# Mutating a minibinder against a MaoC-like domain

Target, a MaoC-like domain-containing protein from Chloroflexota: MVGKKLYYEDVQVGDELPRMVKHPTTRQLVKWAGASQDWNELHYDKDVAQKAGLPNVIVQGHLTSSFLAQLVTDWMGEDGFVKKFIVNWKRFHFPGEDIVCRGKVTAKRVEGNEHIVECDLWTENAQGEVYAPHKAIVVLPSKAQ

Starting binder, 63 residues: MRRRRVRVKVEVFDKRSGELVRRATVEVASNSPLAFAEAFYLADARNPDFFDYEYELTQERLD

The two are predicted to dock like this:
Amino acid sequence: MVGKKLYYEDVQVGDELPRMVKHPTTRQLVKWAGASQDWNELHYDKDVAQKAGLPNVIVQGHLTSSFLAQLVTDWMGEDGFVKKFIVNWKRFHFPGEDIVCRGKVTAKRVEGNEHIVECDLWTENAQGEVYAPHKAIVVLPSKAQ
Amino acid sequence: MRRRRVRVKVEVFDKRSGELVRRATVEVASNSPLAFAEAFYLADARNPDFFDYEYELTQERLD
């Protein structure tokens, strides 16, 4: 384990989370379908997708949300806790293309004994178009106890 | 590293009206980035118009 512990006091509003680049394949979409039991044909049957007016099968929204959850959990460390995750999708990502996962700290506050950091999270394609704006409400440990 | 059980409340809001259209609470065995996807699929049967909705997933540790 090489990760640093992240404390509330280590975080500043405006900090960018370490970006993450994913490159999902059609095989990964099939694996996700099997694991989730999400058998929507738009994720694995190109003929169905093209009949529906799409150029290709599409990456599952919840797979992209899982990438953003990973972005947060890798950043916050094992002592952090994602209290709330706000999920929103605007566009479909396509397999075989890069998905750039990004995040930014937007607020800090203390509620009772919880030291809270709020993050905006999003995915982009290689051209910088935003696809999946999310938010996370994270509780971090504090050096002040 | 042991897996922790969590309770996740899934709330679904219509983006245009802001109306809460669905609420469910489920227990998931995953303490990982996949916990939110697991909770969603357990609580909801997928919504093919998911661009029209915003989802709030709130989790509490059980132990």

The binder's third strand paired with the target's strand from Lys83 to Val87. Its first helix lay against the target's Trp32, His62 and Ala69, and its short second helix met the target's loop from Trp89 to Phe92.

All structures and binding outcomes here came from computation, and none was measured. Each round mutated the reference, the best design so far. Residues belong to the binder unless assigned to the target.

## Round 1: F51M

Phe51 rested on the target's Trp89, Lys90, Arg91 and Phe92. Methionine left predicted binding unchanged and was not kept. It reached the same residues, suggesting that a flexible hydrophobic chain could replace the ring.

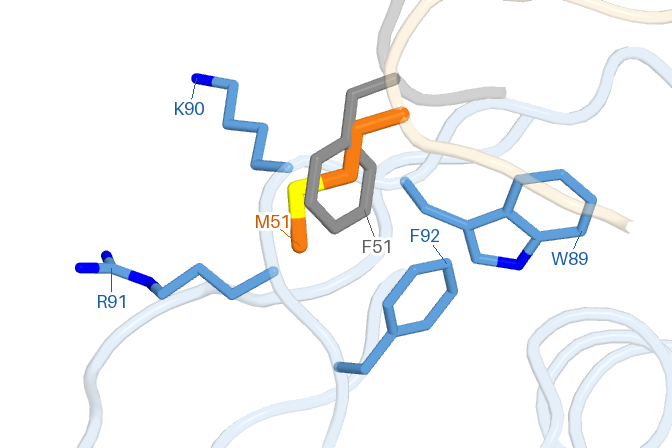
F51M beside the target's Trp89 to Phe92, with the old side chain gray, the new one orange and target residues blue. Throughout, dashed lines are the polar contacts of just the one model drawn; a bond that most other predictions lack is treated as absent in the text.

## Round 2: L34F

Leu34, in the first helix, touched the target's Trp32. The prediction held level, so leucine stayed. Phenylalanine also reached the target's Ser66, apparently to little benefit.

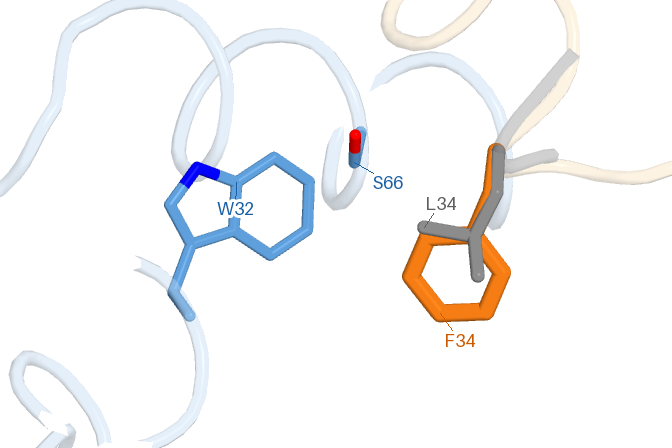
L34F with the target's Trp32 and Ser66.

## Round 3: F36I/Y41L/F50V/Q59I

On the target, Phe36 contacted Val82 and Phe85, Tyr41 hydrogen-bonded to Trp32 and Asp38, Phe50 touched Trp89, and Gln59 lay against Phe81. The set brought no predicted change and was dropped. Ile36 and Leu41 lacked steady contacts, while Val50 added the target's Phe92 and Ile59 packed against its Val82. Losses and gains may have cancelled.

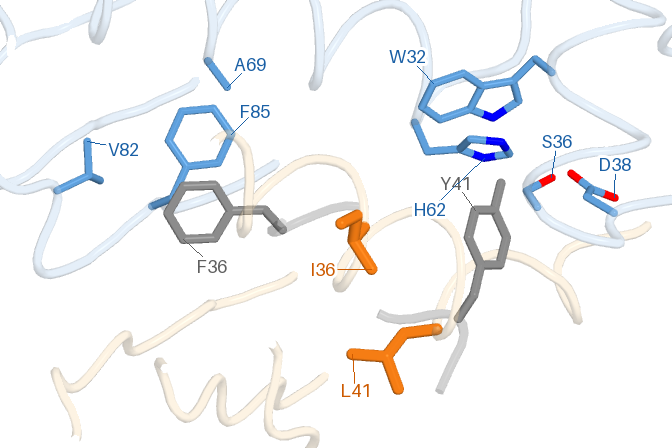
Y41L and F36I with the target's Trp32, Asp38, Val82 and Phe85.

## Round 4: Q59D

Besides touching the target's Phe81, Gln59 hydrogen-bonded to the backbone of its Val82 and Lys83. Aspartate was predicted to be neutral and was not adopted. It made no lasting contact and the binder shifted, so new contacts elsewhere may have compensated.

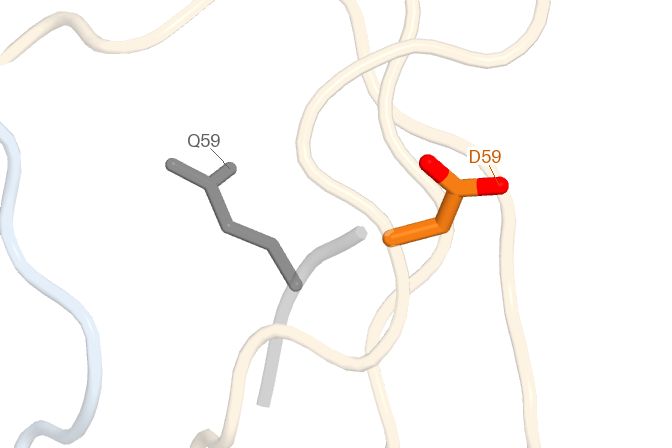
Q59D, with the old binder laid onto the new pose.

## Round 5: Q59F

The same glutamine, on the third strand beside the target's Phe81, became phenylalanine. This gave a predicted gain and a new reference. Phe59 kept the backbone bond to the target's Lys83 and packed against its Phe81, Val82 and Lys83, while the binder's Val6 and Asn31 joined that patch. A broad ring probably covered this nonpolar surface better than the earlier side chains had.

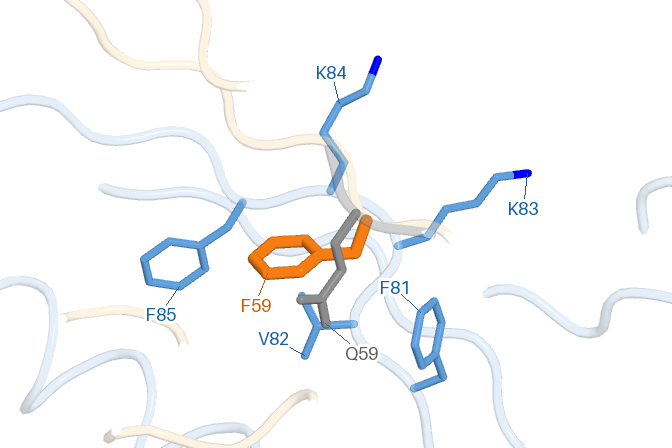
Q59F with the target's Phe81 to Phe85.

## Round 6: R61S

Arg61, near the end of the third strand, leaned on the target's Phe81. Serine made no predicted difference, and the reference stood. The contact survived, so arginine's length and charge seemed dispensable.

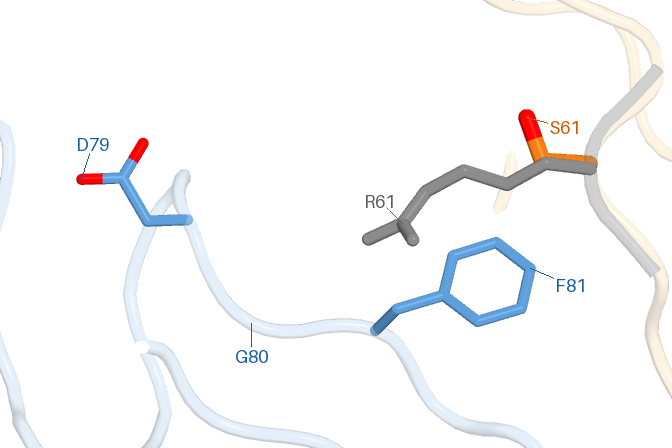
R61S with the target's Asp79, Gly80 and Phe81.

## Round 7: A37K

Ala37 sat against the target's Trp32. Predicted binding stayed flat, and alanine remained. Lysine additionally reached the target's Ser66, but Tyr41 lost its hydrogen bonds, perhaps an even trade.

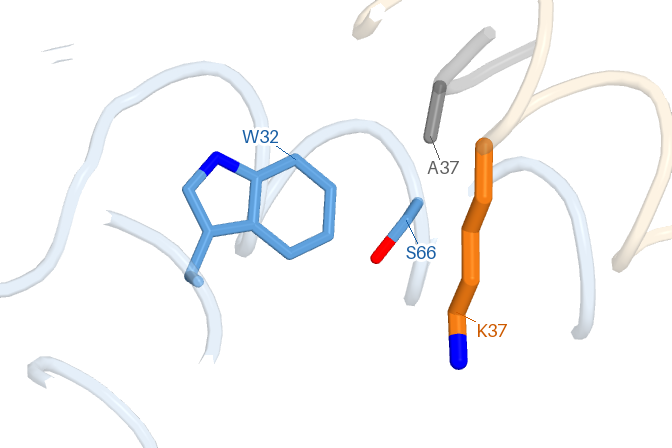
A37K with the target's Trp32 and Ser66.

## Round 8: A37I/Y41Q/N47G/Y55I

On the target, Ala37 touched Trp32, Tyr41 bonded to Trp32 and Asp38, Asn47 grazed Asp38, and Tyr55 covered His62, Val87 and Trp89. The variant tied with the reference in the prediction and was set aside. Gln41 bonded to the backbone of the target's Ser36, and Ile55 retained the target's Val87 and Trp89. Neither tyrosine appeared essential.

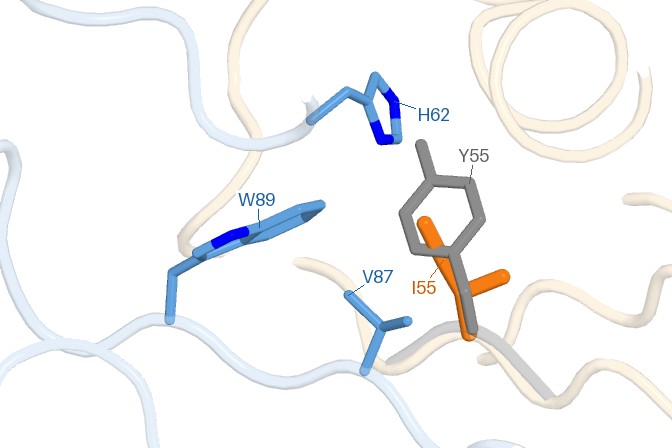
Y55I with the target's His62, Val87 and Trp89.

## Round 9: E60K

Glu60 only brushed the target's Phe81. Reversing its charge caused a large predicted loss, and the mutation was discarded. Lys60 was equally peripheral, though Val6 and Lys15 lost target contacts. Repulsion from the target's Lys83 and Lys84 was conceivable, but the local contacts did not explain the result.

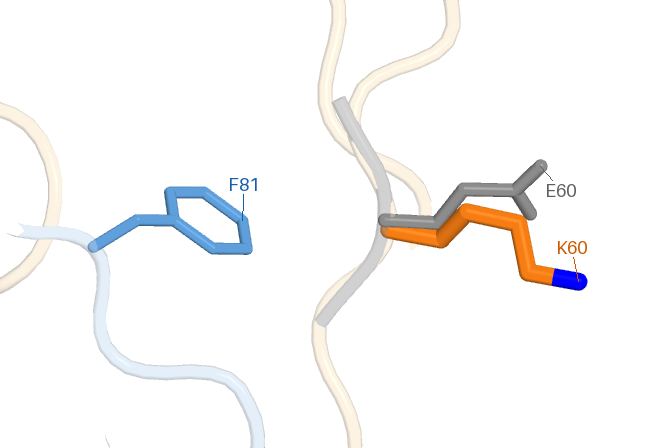
E60K with the target's Phe81.

## Round 10: F36Y/D49F/F51H/T58R

Phe36 packed against the target's Ala69, Val82 and Phe85, and Phe51 against its Trp89 loop. Asp49 had no steady partner, and Thr58 skimmed the target's Lys83 and Lys84. A predicted loss ruled the set out. The binder shifted, with Tyr36 keeping only the target's Val82 and His51 only its Phe92, while Arg58 approached its Lys84. Reduced packing and charge repulsion could both have contributed.

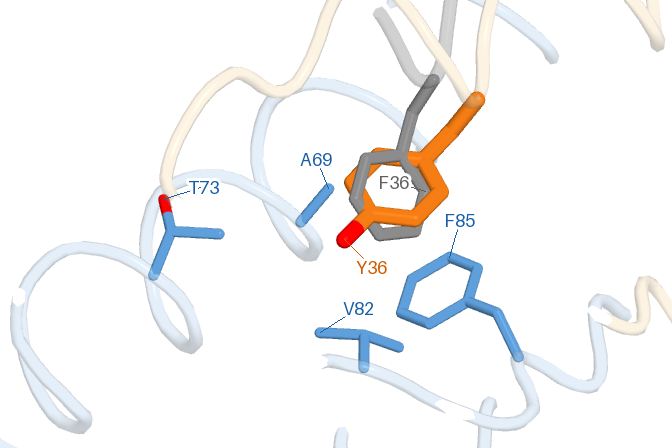
F36Y with the target's Ala69, Thr73, Val82 and Phe85.

## Round 11: N31L/F40S/E56P/L57T

On the target, Asn31 bonded to Val82's backbone, Phe40 contacted His62, Ser65, Phe85 and Val87, Glu56 formed a salt bridge with Lys84, and Leu57 paired with Phe85's backbone. The predicted loss was large, and the reference was retained. No reliable binding arrangement emerged. Proline may have distorted the pairing strand, and serine removed hydrophobic bulk, but neither was tested alone.

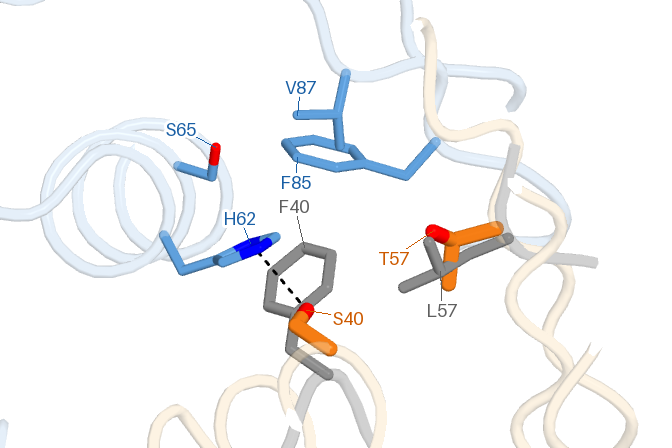
F40S and L57T with the target's His62, Ser65, Phe85 and Val87.

## Round 12: K15Y/N31D/F50L/Y53H

Lys15 hydrogen-bonded to the target's Asn88 and Trp89, and Asn31 to its Val82. Phe50 and Tyr53 lightly touched the target's Trp89 and Val87, respectively. These mutations produced a large predicted loss and were abandoned. None of the replacements made firm contact. Losing hydrogen bonds at both ends of the paired strand was a plausible cause.

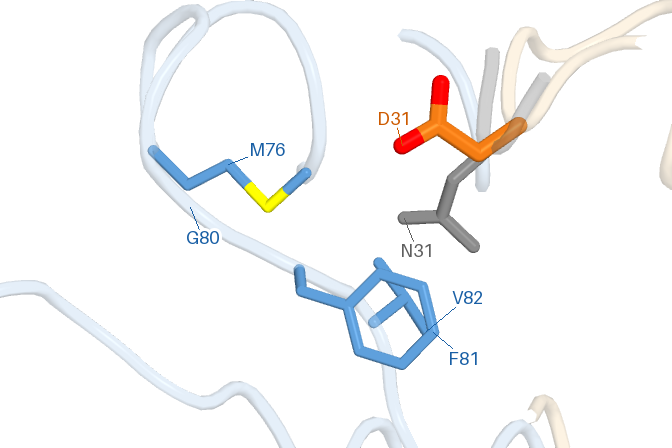
N31D with the target's Met76, Gly80, Phe81 and Val82.

## Round 13: F40L/Y41Q/Y55I/E56Q

Phe40, Tyr41 and Tyr55 all touched the target's His62, and Glu56 formed the salt bridge to its Lys84. A predicted gain made this variant the reference. On the target, Leu40 packed against His62 and bonded to it through its own backbone, Gln41 touched Ser36, Ile55 held Val87 and Trp89, and Gln56 hydrogen-bonded to Lys84.

Smaller side chains may have let the binder settle better around that histidine. Y41Q and Y55I had been part of a neutral set in round 8, hinting at a role for F40L or E56Q, but no mutation was isolated.

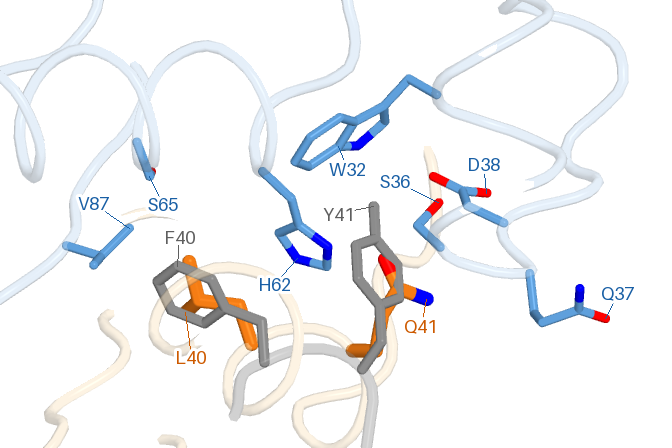
Y41Q and F40L with the target's Trp32, Ser36, Asp38 and His62.

## Round 14: F36Y/L40F/F51E/Q56E

On the target, Phe36 touched Ala69, Val82 and Phe85, Leu40 met His62, Phe51 covered the Trp89 loop, and Gln56 bonded to Lys84. The set was rejected with a large predicted loss. Tyr36 lost the target's Val82, Glu51 scarcely reached the loop, and Glu56 did not regain its salt bridge. As in round 10, more polar residues at 36 and 51 were suspects, though the reversions could also have mattered.

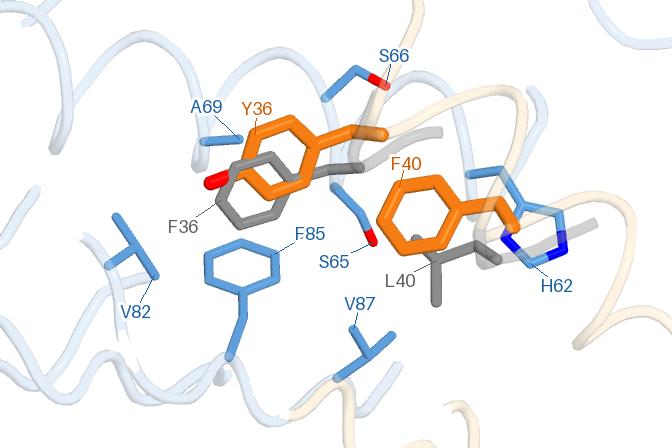
L40F and F36Y with the target's His62, Ala69, Val82 and Phe85.

## Round 15: N31H/L34F/A45L/E60F

Asn31 contacted the target's Phe81 and Val82, Leu34 had no steady partner, and Ala45 and Glu60 grazed the target's His62 and Phe81, respectively. With no predicted change, the reference stayed. His31 preserved asparagine's contacts, and Phe34 reached the target's Trp32 and Ala35. Tolerance of Phe60 suggested that round 9 reflected adding lysine more than removing glutamate.

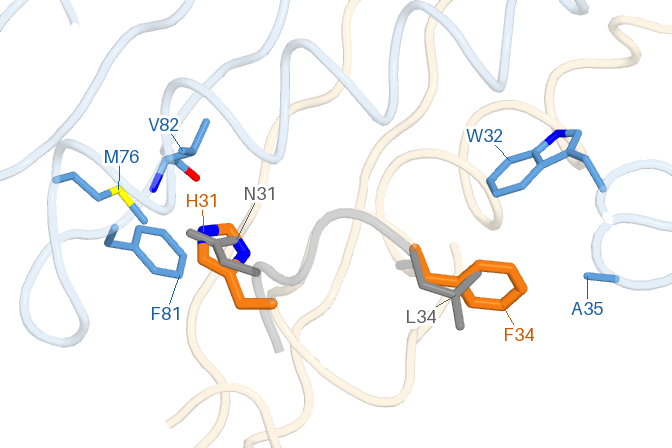
N31H and L34F with the target's Trp32, Ala35, Phe81 and Val82.

## Round 16: L34R/L40R/E54L/Q56M

Leu34 lacked a regular contact, Leu40 met the target's His62, and Glu54 and Gln56 hydrogen-bonded to its Asn88 and Lys84, respectively. The outcome was a predicted loss, and the set was not kept. Arg40 bonded to the target's His62 and Ser66, but Leu54 and Met56 gave up their predecessors' hydrogen bonds. That sacrifice, or the cost of burying arginine, may have outweighed the new bonds.

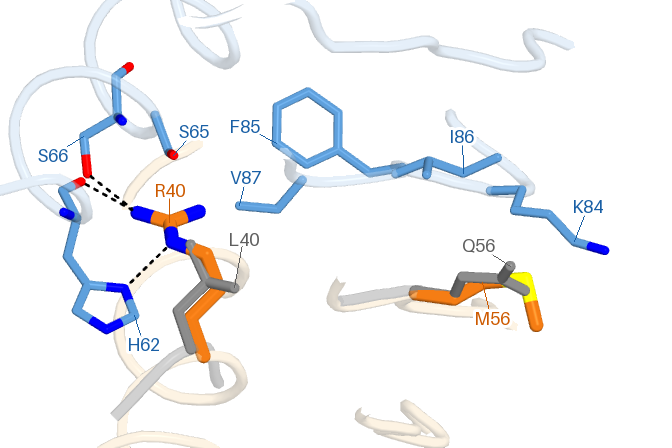
L40R and Q56M with the target's His62, Ser66, Lys84 and Ile86.

## The final design

The best design came from round 13 and carried F40L/Y41Q/Y55I/E56Q/Q59F. It showed a large predicted gain over the start, with a confidently modelled interface.

Final binder: MRRRRVRVKVEVFDKRSGELVRRATVEVASNSPLAFAEALQLADARNPDFFDYEIQLTFERLD

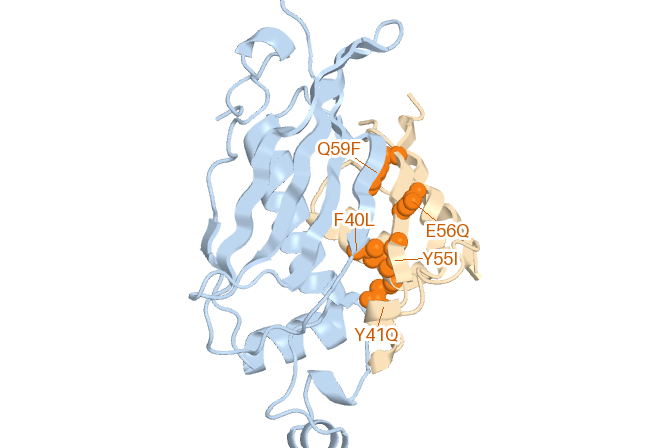
The final complex, with the target pale blue, the binder pale orange and side chains that differ from the start as orange spheres.

## What the target wants

The predictions favored an intact strand pairing, with binder positions 55, 57 and 59 bonded to the backbone of the target's Val87, Phe85 and Lys83. The clearest single preference was phenylalanine at 59, against the target's Phe81 and Val82.

Evidence elsewhere came mostly from combined mutations. It favored phenylalanine at 36, leucine at 40 beside the target's His62 (together with Gln41 and Ile55), and a large hydrophobic residue at 51 on the target's Trp89 loop. Hydrogen-bonding side chains at 15, 31, 54 and 56 appeared worth keeping, while positions 34, 37 and 61 tolerated change.

The predictions argued against lysine at 60 and, less directly, against tyrosine at 36, polar residues at 40 or 51, proline in the pairing strand and positive charge near the target's Lys84.